The target is a TIGR02530 family flagellar biosynthesis protein from Pseudalkalibacillus.

Target sequence: MQRIYQSPITSSIQPNSKVVASNKRDTSTFKDYLHGQVKELKVSKHAGTRLAERNINIDQPTWDRISIKLSEANDKGIKDSLVLVGEAALVVNTDNNTVITAMNRKEASDHIFSNINGAIVLN

Starting minibinder: SNMSPAEARELVRRVRSSLKFAYEDVDYYEREAPPGDVEKFRELRELKRQLRELEAEMRRVEADPGRDTRRLQRLTKDSQRRLLEFLRSQ

Every structure and binding effect described here is predicted by computation rather than measured.

The first variant, D25T, has a large positive predicted effect. In binder helix 1, Asp25 hydrogen-bonds to target His46 and forms a salt bridge with target Arg50, whereas Thr25 simply rests against His46. Binder Phe21 and Tyr28 gain contacts with target Thr101 and Thr49, respectively, so a compact, neutral side chain may let the helix settle better. This becomes the parent sequence.

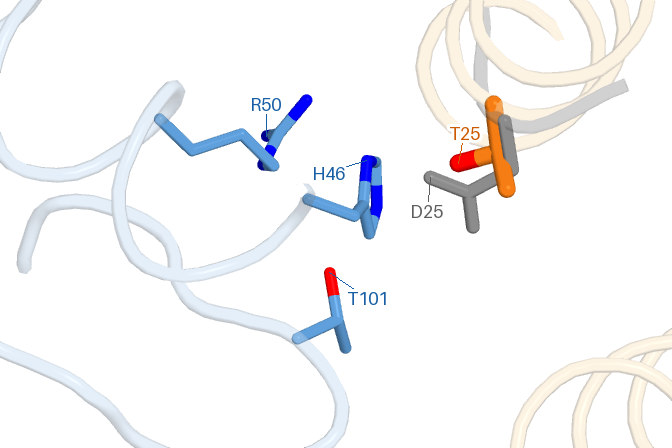
D25T near target His46, Arg50 and Thr101, with the old side chain gray, the new one orange and target residues blue. These views use one predicted model apiece and draw its polar contacts as dashes; the discussion ignores those that don't recur across predictions.

For L87R, the predicted effect is strongly negative. Leu87, in binder helix 3, lies against target Ile100 and Thr101, and the variant has no reliable modelled placement. A long, charged side chain probably suits this partly nonpolar patch poorly.

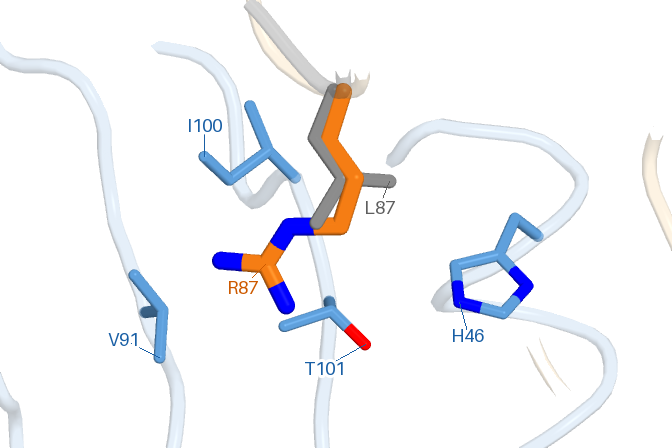
L87R overlaid on the parent's pose, near target Val91, Ile100 and Thr101.

S18F+T25Q has a large negative predicted effect. In binder helix 1, Ser18 hydrogen-bonds to target His111 and the Ile112 backbone; Phe18 can only lean on His111. Binder Gln25 gains hydrogen bonds to target His46 and Thr101, but Tyr28 loses target Thr49. Either change could be responsible.

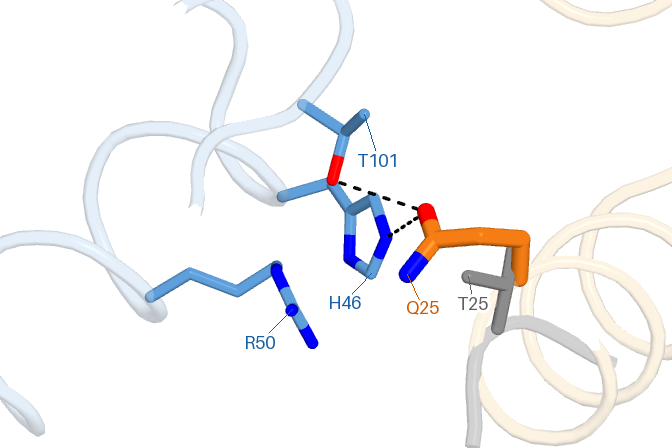
T25Q beside target His46, Arg50 and Thr101.

With R13Y+R14H+Y28H, the predicted effect is sharply negative. In the parent sequence, Arg13 pairs with target Asp110, Arg14 contacts target Ser109 and Ile112, and Tyr28 covers target His46 and Thr49. Losing the arginines' charge may matter, but the new complex is too uncertain to interpret.

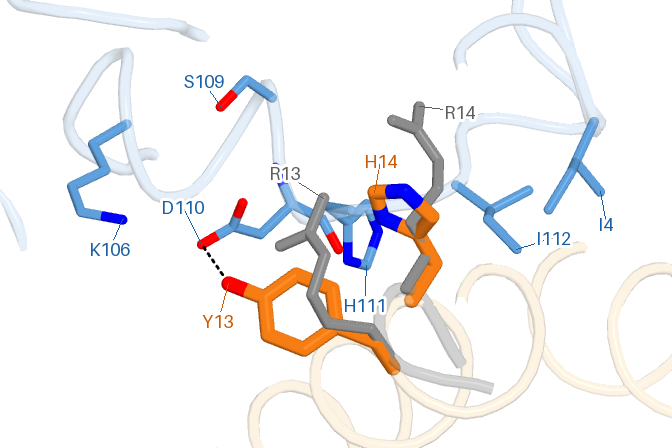
R13Y and R14H near target Ser109, Asp110 and Ile112.

The predicted effect of S18F+Y29E+Q80N is strongly negative. Binder Ser18 and Gln80 both hydrogen-bond to target His111 and the Ile112 backbone, while Tyr29 sits against target His46. The changes thus touch two separate patches, and no dependable arrangement emerges to show which suffers.

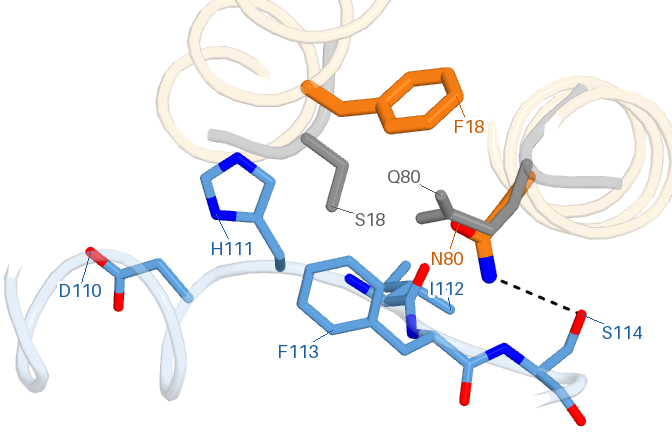
S18F and Q80N around target His111, Ile112 and Ser114.

R14L+Y29T gives a large negative predicted effect. Leucine cannot reproduce the hydrogen bond from binder Arg14 to the target's Ser109 backbone, and threonine offers target His46 less surface than Tyr29 does. These are only possible causes, since the variant cannot be placed reliably.

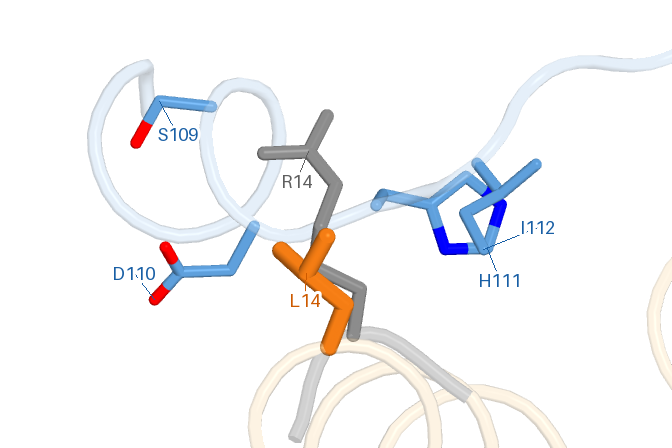
R14L beside target Ser109, Asp110 and Ile112.

For Y28W+R81M+R88E, the predicted effect is heavily negative. Binder Trp28 keeps target His46 but trades Thr49 for Lys45, and Met81 touches target Asn115 as Arg81 does. In helix 3, Glu88 replaces a salt bridge to target Asp80 with a pair of nearby negative charges. Repulsion is a plausible cause, though it is not tested alone.

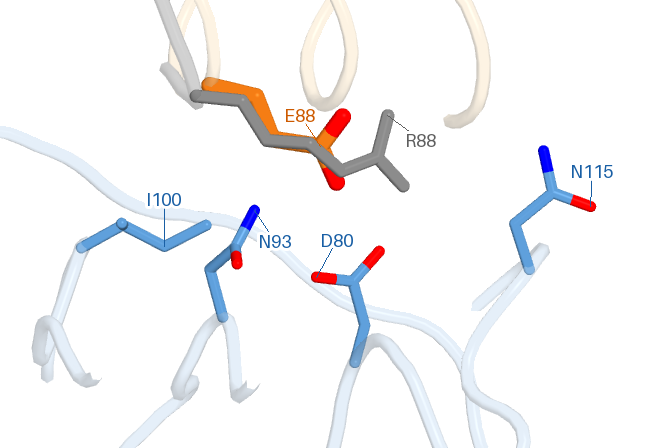
R88E near target Asp80 and Asn93.

F21N+A56R+Q80D is about neutral in predicted effect. Binder Asn21 gives up the ring's contacts with target Thr101 and Met103 but hydrogen-bonds to target Arg50. At binder position 80, the hydrogen bonds move from target His111 and Ile112 to Ser114 and Asn115. Position 56, in helix 2, makes no lasting contact either way. Gains and losses may cancel, and the parent sequence stays.

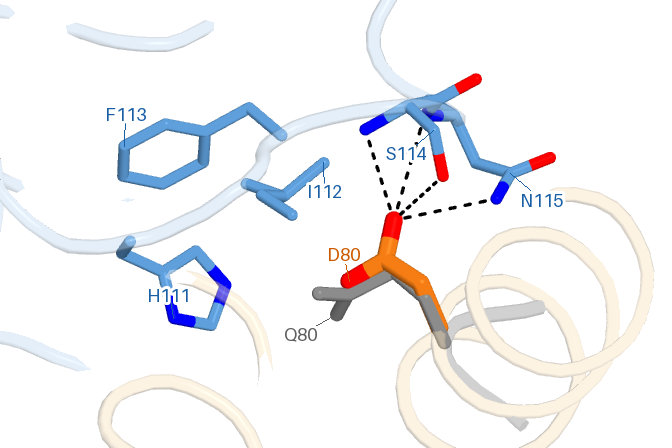
Q80D alongside target His111, Ile112, Ser114 and Asn115.

R13M+Y29H+L87F has a strongly negative predicted effect. It removes binder Arg13's salt bridge to target Asp110, shrinks the ring facing target His46, and enlarges the side chain on target Ile100 and Thr101. Without a trustworthy structure, the contacts cannot explain the loss.

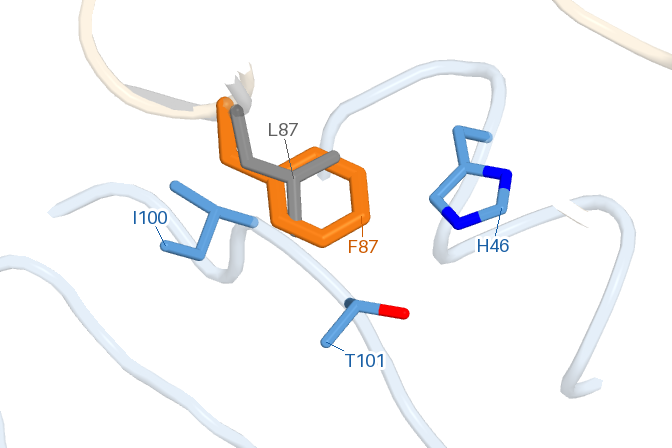
L87F overlaid on the parent's pose, near target His46, Ile100 and Thr101.

With S17A+E24D+T76R comes a large negative predicted effect. In the parent sequence, Ser17 touches target Asp110, Glu24 pairs with target Arg50, and Thr76 meets target Ile112. A lost hydroxyl, a shorter acid or a bulky arginine could each interfere; the new contacts are unresolved.

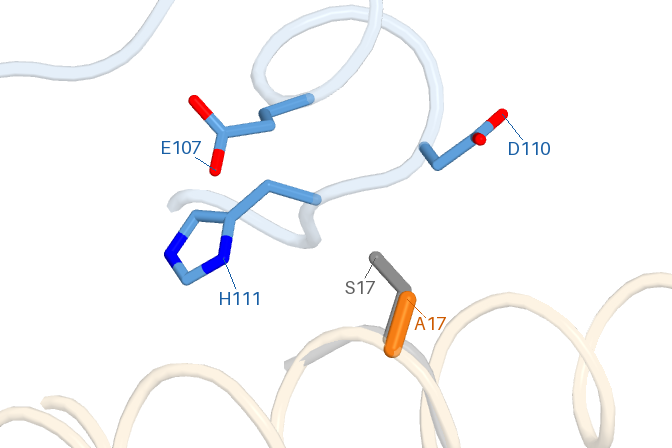
S17A overlaid on the parent's pose, near target Glu107, Asp110 and His111.

The predicted effect of Y29S+E32D is strongly negative. Binder Asp32 preserves Glu32's salt bridge to target Lys45, but Ser29 loses the tyrosine's contact with target His46. Other contacts shift too, with binder Leu84 leaving target Asn115. The missing ring seems the likelier cause, although the shorter acid may contribute.

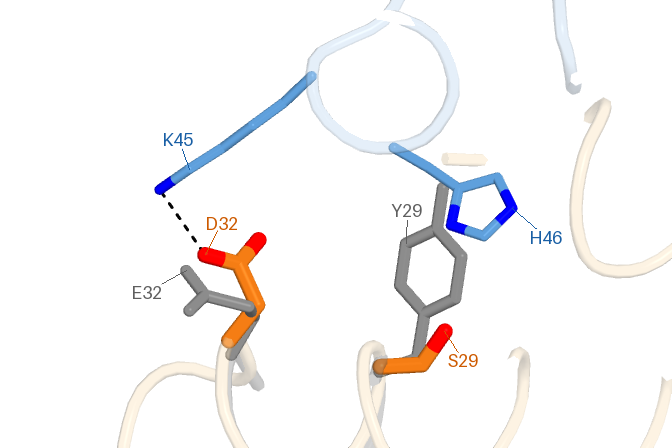
Y29S and E32D beside target Lys45 and His46.

For S18N+F21D, the predicted effect is positive. Binder Asn18 retains the hydrogen bond to the target's Ile112 backbone and nestles against His111 and Ile112. Binder Asp21 gives up phenylalanine's packing with target Thr101 and Met103 but forms a salt bridge with Arg50, which also gains a hydrogen bond to binder Thr25. Charge pairing may outweigh the lost nonpolar surface, though neither change is isolated. Both enter the parent sequence.

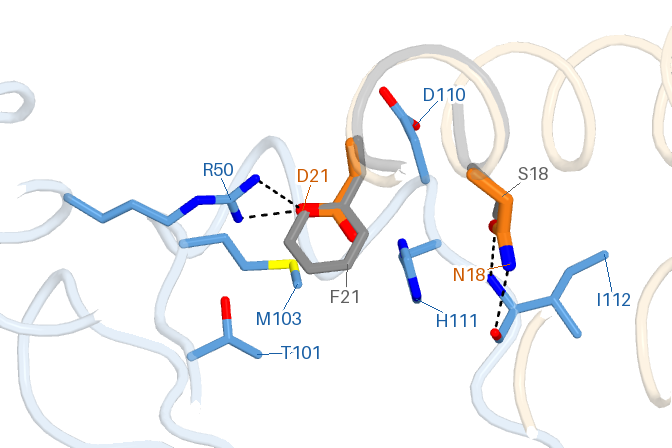
S18N and F21D near target Arg50, Met103, His111 and Ile112.

R16K+D27A+Y28F has an essentially neutral predicted effect. Binder positions 16 and 27 make no persistent target contact before or after. Phe28 keeps target His46 and Thr49 and adds Lys45, suggesting that the ring matters more here than the hydroxyl. The variant is not carried forward.

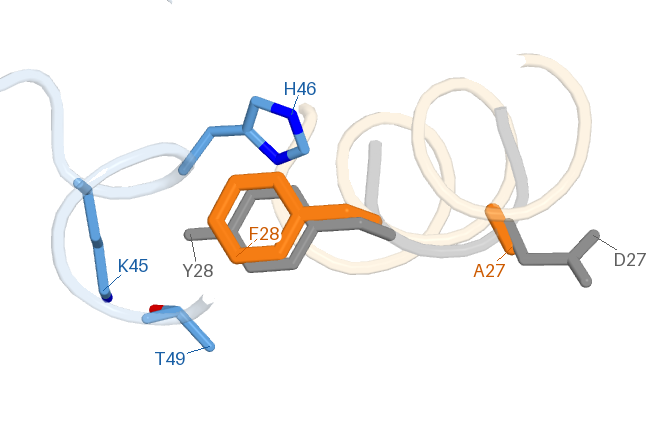
D27A and Y28F with target Lys45, His46 and Thr49.

With R13K+R14K+T25E, the predicted effect is sharply negative. The lysines keep the charge facing target Asp110 but lack arginine's broad hydrogen-bonding tip. Glu25 puts a longer, charged group where binder Thr25 meets target His46 and Arg50. Either difference might spoil the fit, but the modelled placement is too doubtful to tell.

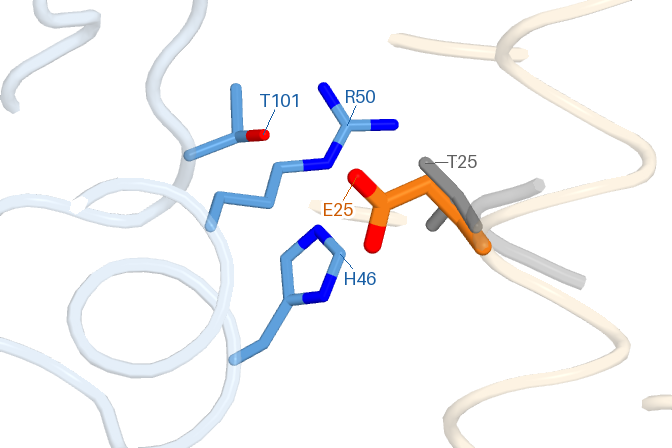
T25E overlaid on the parent's pose, near target His46, Arg50 and Thr101.

D27A+Q80D+R88K gives a positive predicted effect. Where binder Gln80 hydrogen-bonds to target His111, the new aspartate bonds to the backbone of target Ser114 and Asn115; backbone NH groups are natural partners for a carboxylate. Binder Lys88 maintains the salt bridge to the target's own Asp80, and Ala27 still has no steady contact. Binder Lys77 gains target Asn115 and Leu84 gains target Asp80, suggesting a better seated helix 3. No single change can take the credit, and all three join the parent sequence.

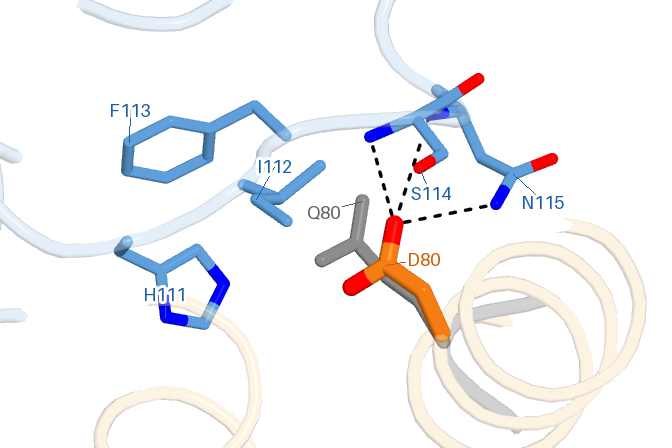
Q80D near target His111, Ser114 and Asn115.

The predicted effect of Y28D+Y29F is negative. Binder Phe29 stays on target His46, but Asp28 abandons His46 and Thr49 for a salt bridge with target Arg50, close to the negative charge of target Glu53. Binder Glu24 also loses its bridge to target Arg54. The new ion pair apparently fails to repay these costs.

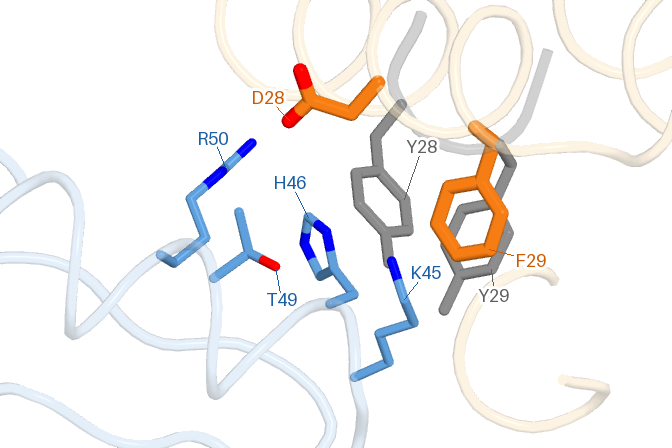
Y28D and Y29F beside target His46, Thr49 and Arg50.

N18F has a large negative predicted effect. Binder Phe18 still touches target His111 but loses both the packing and the backbone hydrogen bond that asparagine makes with target Ile112. Serine can make that bond too, and every variant carrying Phe18 fares badly, so this site probably needs a small polar side chain.

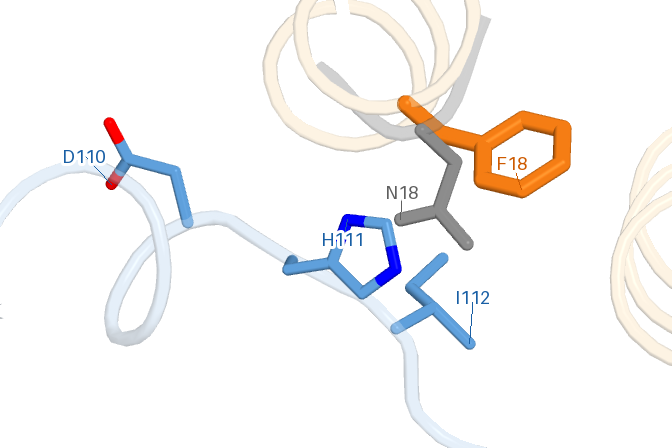
N18F near target Asp110, His111 and Ile112.

The best design is the last parent sequence, S18N+F21D+D25T+D27A+Q80D+R88K relative to the start. The combined predicted effect is strongly positive, and its interface is modelled with confidence.

Final sequence: SNMSPAEARELVRRVRSNLKDAYETVAYYEREAPPGDVEKFRELRELKRQLRELEAEMRRVEADPGRDTRRLQRLTKDSDRRLLEFLKSQ

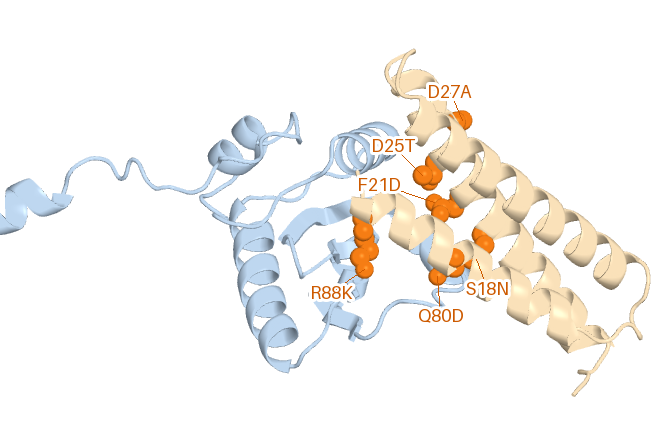
The whole final complex, with the target pale blue, the binder pale orange and side chains that differ from the start as orange spheres.

On binder helix 1, the predictions favor arginines at 13 and 14 facing target Asp110 and Ile112, and a small polar residue at 18 that bonds to the Ile112 backbone. They favor acids at 21 and 24 and a compact, neutral threonine at 25 around target Arg50, followed by aromatic rings at 28 and 29 on target His46 and glutamate at 32 for target Lys45. On helix 3, they favor aspartate at 80 for target Ser114 and Asn115, leucine at 87 on target Ile100 and Thr101, and a positive charge at 88 opposite target Asp80.

The clearest things to avoid in the binder are phenylalanine at 18, aspartate at 25 and arginine at 87, each isolated by a single change. With less certainty, because they come in combinations, the predictions also disfavor longer side chains at 25, replacing the arginines at 13 and 14, removing the rings at 28 and 29, and an acid at 88.